The starting design is a nanobody of 117 residues that sits against a MoaD/ThiS family protein from Betaproteobacteria, mainly through CDR2. This review describes structures and binding effects that are all computed, with nothing measured.

Target sequence: MSVVHINLPVPLRKLAKGATSIECQANTVLDALLKLDEIDASISARLLEDDRSALKRYINVYVDGKHISKTGGLQTTLANSSKLEIVTAFAGG

Starting nanobody: QVQLQESGGGLVQAGGSLRLSCAASGSSLIFNLMGWYRQAPGKQRELVAVIPEVTPYYADSVKGRFTISRDNAKNTVYLQMDSLRPEDTAVYYCNAKLLGPTGKDYWGQGTQVTVSS

Predicted structure:
């Protein structure tokens, strides 16, 4: 299990009581996104399609600055201290 | 050719338990996402649980009662179903996915679970 840091997009920060980032243990990007449901059970439904096999159209994820489409998508493996960034296409406050 | 074979379905009284198993044959591939879906008569197929590597996701209706796990050495996914209710009655389908642009999606033929009151 790798300890990873997830930077939250603005719309999710209220669900995390204003936190801009969360730590969790996860081995893949998909594991990490599902882990966010521990903060609020609705989070993964906002990020992933219903079968949890793909990101919703307006959601982008980066690992250590690289878009996951270049590293294996949701199955991108995570190293200890990896930094995940979740970005919405319509980002805002 | 990949084939998914479910087992462990059957008839059980409410409050009972069943363990479903689904073994993939015809390939040594490790699937990126495995899971269970169910379809009751007259309803659409619905997600029950999925597991990528370690972090399971459960539908709200089964959370706390069902446990998904997988054994990659046996290329098998399991669903432990406890505290079964009549509304859990459905055909349960195993699903295995290779994710990505050329990803594959495989389905079993289904196993009947019937929970009597």
């Amino acid at each position: 299990m790798s300890v990873v840091h997830i930077n939250l997009p603005v719309p999710l920060r209220k669900l995390a009581k204003g936190a801009t980032s969360i730590e969790c243990q996860a081995n893949t990007v998909l594991d990490a996104l599902l882990k966010l449901d521990e903060i609020d059970a609705s989070i993964s439904a906002r990020l992933l399609e219903d079968d949890r096999s793909a990101l919703k159209r307006y959601i982008n994820v980066y690992v250590d600055g690289k878009h996951i489409s270049k590293t294996g998508g949701l199955q991108t493996t995570l190293a200890n201290s990896s930094k995940l960034e979740i970005v919405t296409a319509f980002a805002g406050g | 050719q990949v084939q998914l074979q479910e087992s462990g379905g059957g008839l059980v009284q409410a409050g009972g338990s069943l363990r479903l198993s689904c073994a993939a044959s015809g390939s040594s591939l490790i699937f990126n996402l495995m899971g269970w879906y169910r379809q009751a008569p007259g309803k659409q197929r619905e997600l029950v649980a999925v597991i990528p590597e370690v972090t399971p996701y459960y539908a709200d209706s089964v959370k706390g009662r069902f446990t998904i796990s997988r054994d990659n050495a046996k290329n098998t996914v399991y669903l432990q179903m406890d505290s079964l209710r009549p509304e859990d009655t459905a055909v349960y389908y195993c699903n295995a996915k290779l994710l990505g642009p050329t990803g594959k999606d495989y389905w079993g033929q289904g196993t009947q679970v019937t929970v009597s009151s």

Numbering runs sequentially along each chain, without an antibody scheme. In CDR2, binder residues P52 and T55 lie against a target helix carrying L30, D31, L34 and K35. The backbones of binder V54 and T55 hydrogen-bond to target D31, while binder V50 and Y57 meet R52 in a target loop. From CDR1 and CDR3, binder L33, K97 and L99 gather around target S53, and binder N32 and L99 touch target Q75.

The first step edits CDR2, and versus the starting design, the Y57H variant is predicted to be the stronger binder. The tyrosine rests against target L34 and R52 and hydrogen-bonds to R52. Histidine gives up L34 but keeps the packing and the bond with the arginine, and binder E53 gains a hydrogen bond to target N27. The smaller ring may let the loop settle more favorably. This variant becomes the current lead.

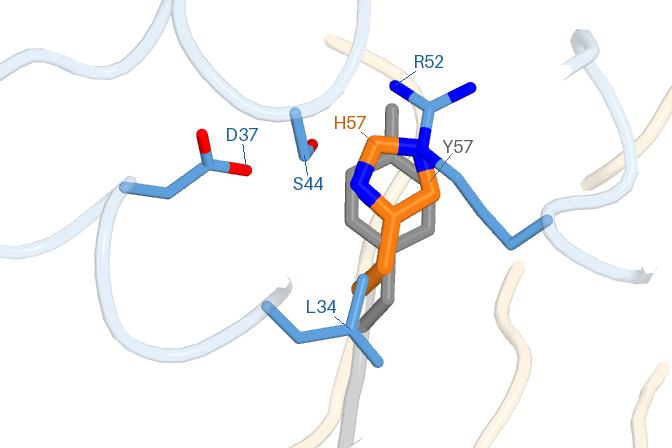
Y57H beside target L34, D37, S44 and R52, with the old side chain in gray, the new one in orange and target residues in blue. The close-ups each come from a single predicted structure, whose polar contacts are dashed; the discussion ignores those that don't recur across predictions.

L33Y in CDR1 of the binder takes predicted binding far down against the current lead. Leucine sits against target S53, whereas the tyrosine variant cannot be placed reliably on the target. A long, rigid ring may be too much for this space.

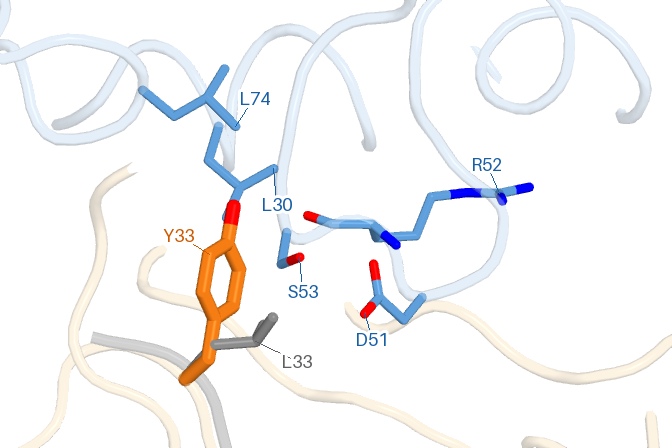
L33Y laid onto the earlier design's pose, with target L30, D51, R52, S53 and L74.

For binding to the target, P52M in CDR2 is predicted to be strongly detrimental. The compact proline lies against L30, D31 and L34 on the target helix. Methionine leaves the model without a dependable pose, which suggests that its length is a problem, however well its hydrophobicity might suit the leucines.

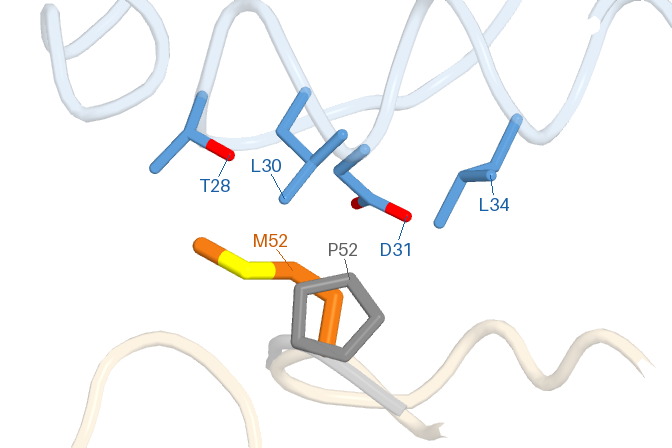
P52M with target T28, L30, D31 and L34.

Versus the current lead, the E53D variant is expected to be much the weaker binder. This CDR2 glutamate hydrogen-bonds to target N27 and, through its backbone, to D31, despite sharing that residue's negative charge. With aspartate, no convincing complex emerges. The shorter side chain may fall short of N27 while still holding its charge near D31.

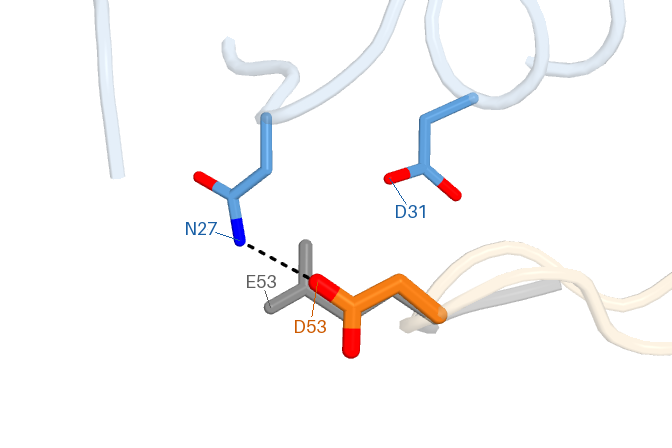
E53D with target N27 and D31.

P52E on the binder sends computed binding sharply down, and the pose becomes uncertain. Glutamate brings both length and charge to the spot where proline meets target L30, D31 and L34. A carboxylate would be poorly placed between leucines and another acid, although the methionine result suggests that size alone could be enough.

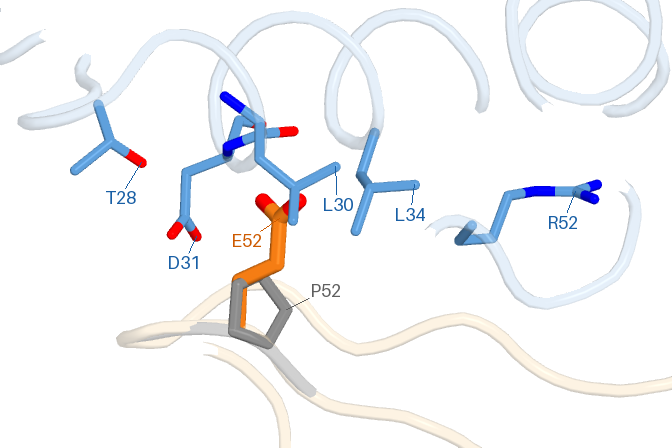
P52E laid onto the earlier design's pose, with target T28, L30, D31, L34 and R52.

For target binding, T55S in CDR2 is modelled as highly detrimental. Threonine hydrogen-bonds to target D31 through both backbone and side chain, and presses against D31, L34 and K35. Serine retains the hydroxyl, yet the variant has no reliable placement. The missing methyl group probably supplies packing and helps aim that hydroxyl.

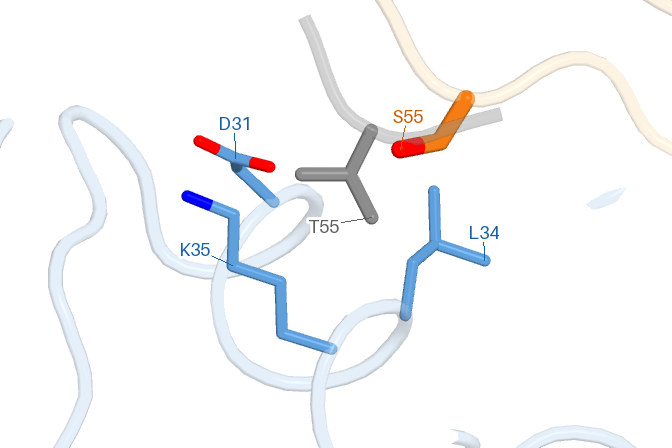
T55S with target D31, L34 and K35.

Against the current lead, the V54L variant is predicted to be a far weaker binder. This CDR2 valine touches target M1, while leucine lies against A26, N27 and D31 instead. The backbone bond from position 54 to D31 survives, but binder T55 loses its side-chain bond and packing with D31. The larger residue seems to gain its contacts at the expense of a more valuable neighbor.

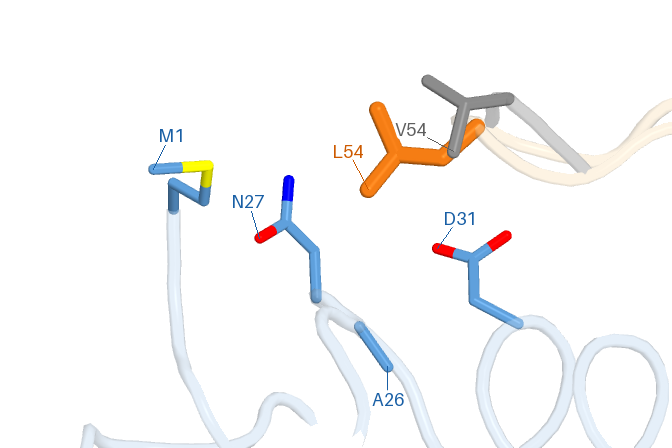
V54L with target M1, A26, N27 and D31.

P52G on the binder brings predicted binding far up from the current lead. Where proline packs against target L30, D31 and L34, glycine only grazes them, so added contact at this position cannot explain the gain. Removing the ring may relieve crowding, or free the backbone to fit the helix better. The new lead carries P52G together with Y57H.

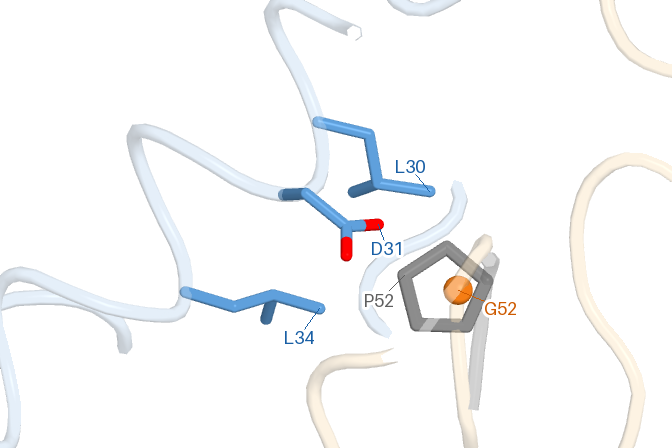
P52G with target L30, D31 and L34.

For binding to the target, L33I is computed to be very detrimental. Isoleucine keeps leucine's contact with target S53 and adds L30. Elsewhere, binder H57 gains a hydrogen bond to target D37, while framework residue L47 loses its contact with target D51. Branching closer to the backbone may shift how the nanobody sits. Taken with the tyrosine result, this points to a site that is particular about shape.

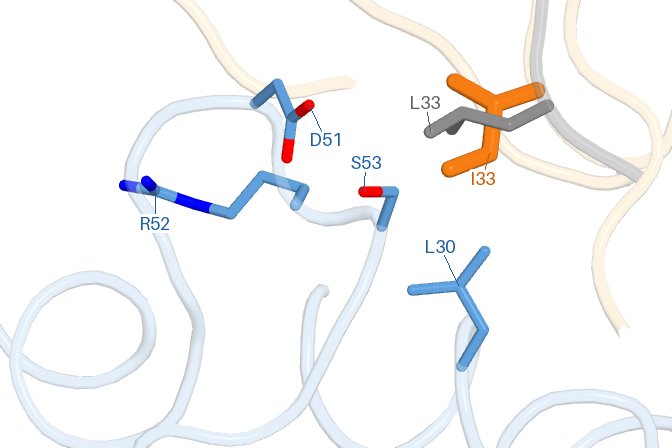
L33I with target L30, D51, R52 and S53.

Versus the current lead, the L99I variant is expected to bind much more weakly. In the lead, this CDR3 leucine nestles against target S53 and L74, and its backbone hydrogen-bonds to Q75. Isoleucine preserves the backbone bond but loses the packing, probably because its branch sits too near the backbone to fill the same space.

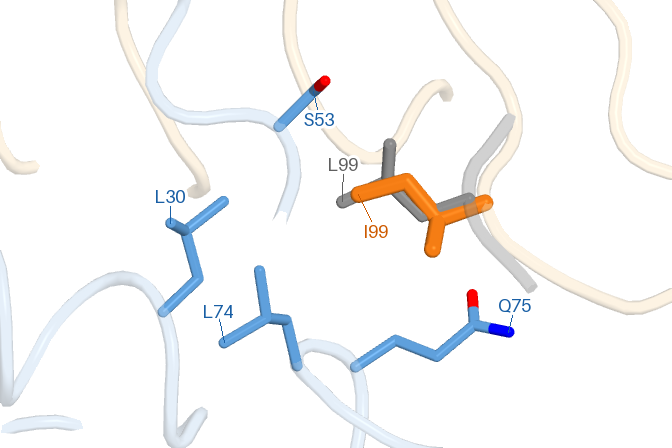
L99I with target L30, S53, L74 and Q75.

N32T in CDR1 of the binder moves predicted binding down against the current lead. Asparagine and threonine both touch target Q75 and hydrogen-bond to it, so the contacts do not account for the drop. The amide may simply offer better geometry than a hydroxyl.

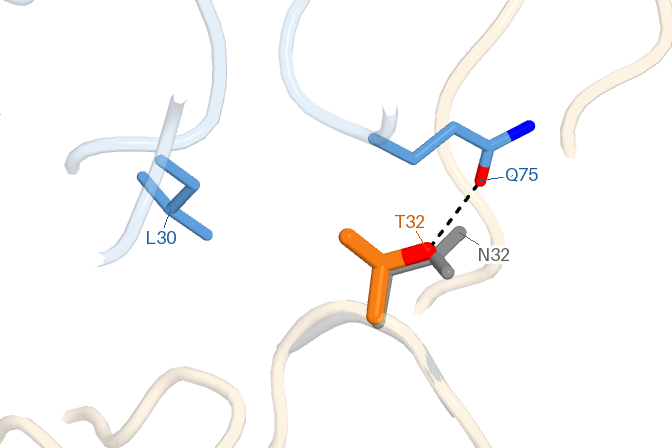
N32T with target L30 and Q75.

For target binding, K97Y in CDR3 is predicted to be severely detrimental. Lysine lies against target S53, and with tyrosine the model finds no trustworthy pose. A flexible chain may fit here where a broad ring cannot, though the edit also removes a positive charge and the two effects cannot be separated.

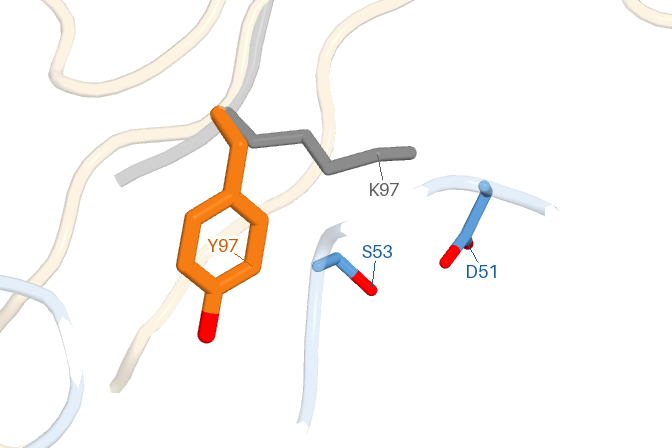
K97Y laid onto the earlier design's pose, with target D51 and S53.

Compared with the current lead, the D105S variant is predicted to be about as good a binder. Neither aspartate nor serine at this CDR3 position makes lasting contact with the target, which fits the lack of a clear effect. The lead keeps D105.

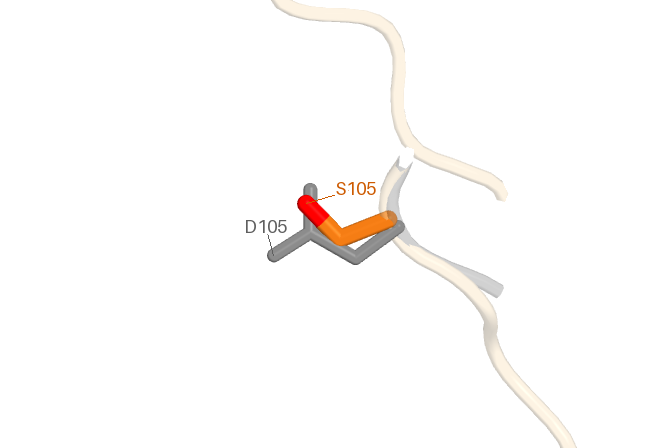
D105S, with no target residue close enough to be drawn.

G52L on the binder drives modelled binding steeply down from the current lead. Glycine just brushes target L30, D31 and L34, and putting leucine there leaves the complex without a settled pose. With methionine and glutamate faring similarly, the likeliest reading is that there is too little room for a sizeable side chain, whether polar or hydrophobic.

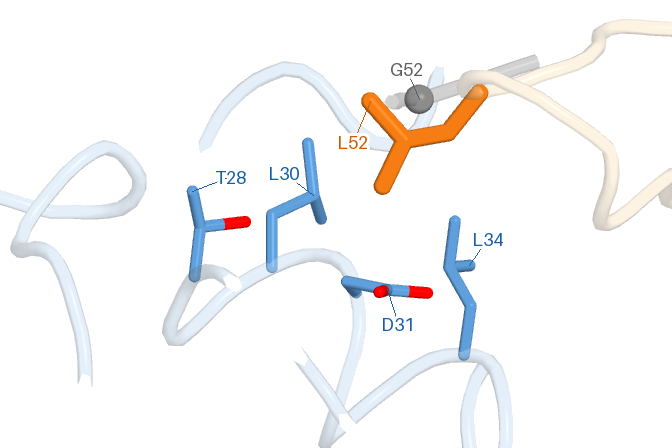
G52L with target T28, L30, D31 and L34.

For binding to the target, N32S is expected to be strongly detrimental. Asparagine's packing and hydrogen bond with target Q75 give way to a complex that cannot be modelled with confidence. Both hydroxyl residues may lack the amide's reach, with serine faring worse because it also offers less surface than threonine.

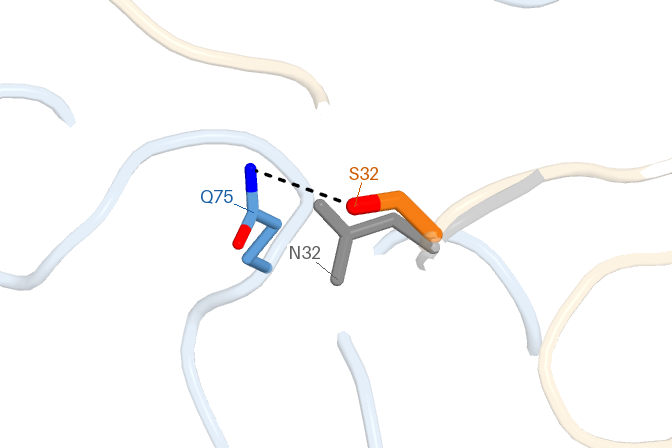
N32S with target Q75.

Versus the current lead, the L29E variant is predicted to be the stronger binder. This CDR1 position has no steady contact with the target as either leucine or glutamate, so the contacts leave the gain unexplained. An indirect effect on loop shape or overall charge is possible. The edit is carried forward.

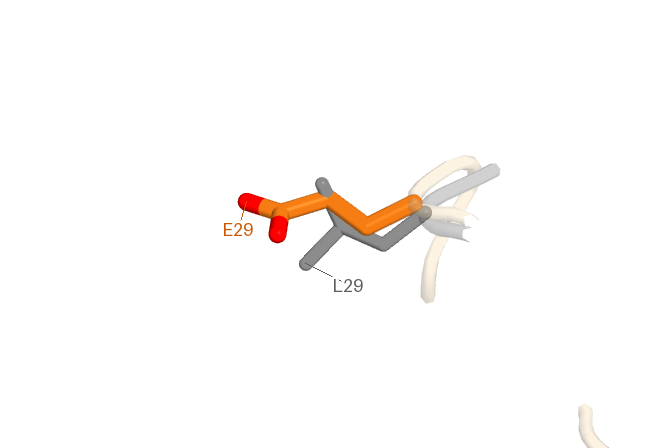
L29E, with no target residue close enough to be drawn.

The best design overall combines L29E, P52G and Y57H. It is predicted to bind far better than the start, and its interface is modelled with confidence.

Final nanobody: QVQLQESGGGLVQAGGSLRLSCAASGSSEIFNLMGWYRQAPGKQRELVAVIGEVTPHYADSVKGRFTISRDNAKNTVYLQMDSLRPEDTAVYYCNAKLLGPTGKDYWGQGTQVTVSS

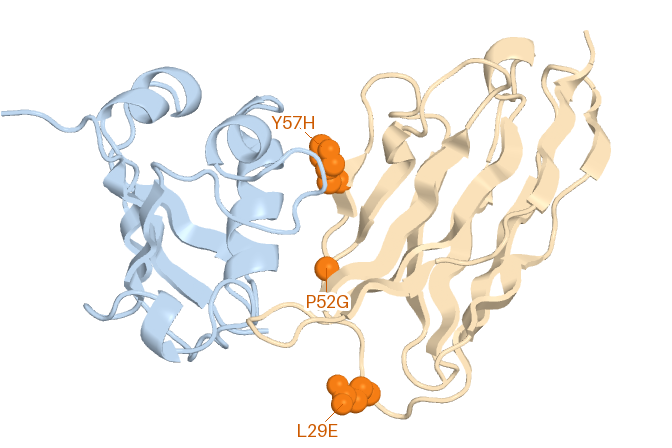
The whole final complex, with the target in pale blue, the binder in pale orange and the side chains that differ from the start as orange spheres.

Against this target, the predictions favor a CDR2 that fits closely to the helix around D31. On the binder, that means glycine at 52, a glutamate long enough to reach target N27 at 53, and a compact valine at 54. Threonine at 55 supplies both a hydroxyl for target D31 and packing against L34 and K35, while the backbones of 53 to 55 also bond to D31. At binder position 57, histidine is preferred to tyrosine as the partner for target R52.

Around the target's loops, the predictions favor binder leucines at 33 and 99 and lysine at 97, all against target S53, with L99 also reaching target L74. Asparagine at 32 is the best partner tried for target Q75. Binder L47 and V50 touch target D51 and R52, respectively, but are untested. Away from the contacts, glutamate is favored at binder position 29, and aspartate and serine do about equally well at 105.

The edits to avoid, by these predictions, are larger side chains at binder positions 52 and 54, tyrosine at 33 or 97, and shorter side chains at 32 or 53. Even swaps that look conservative, such as leucine to isoleucine at 33 or 99 and threonine to serine at 55, cost much predicted binding, so exact shape appears to matter as much as chemical class.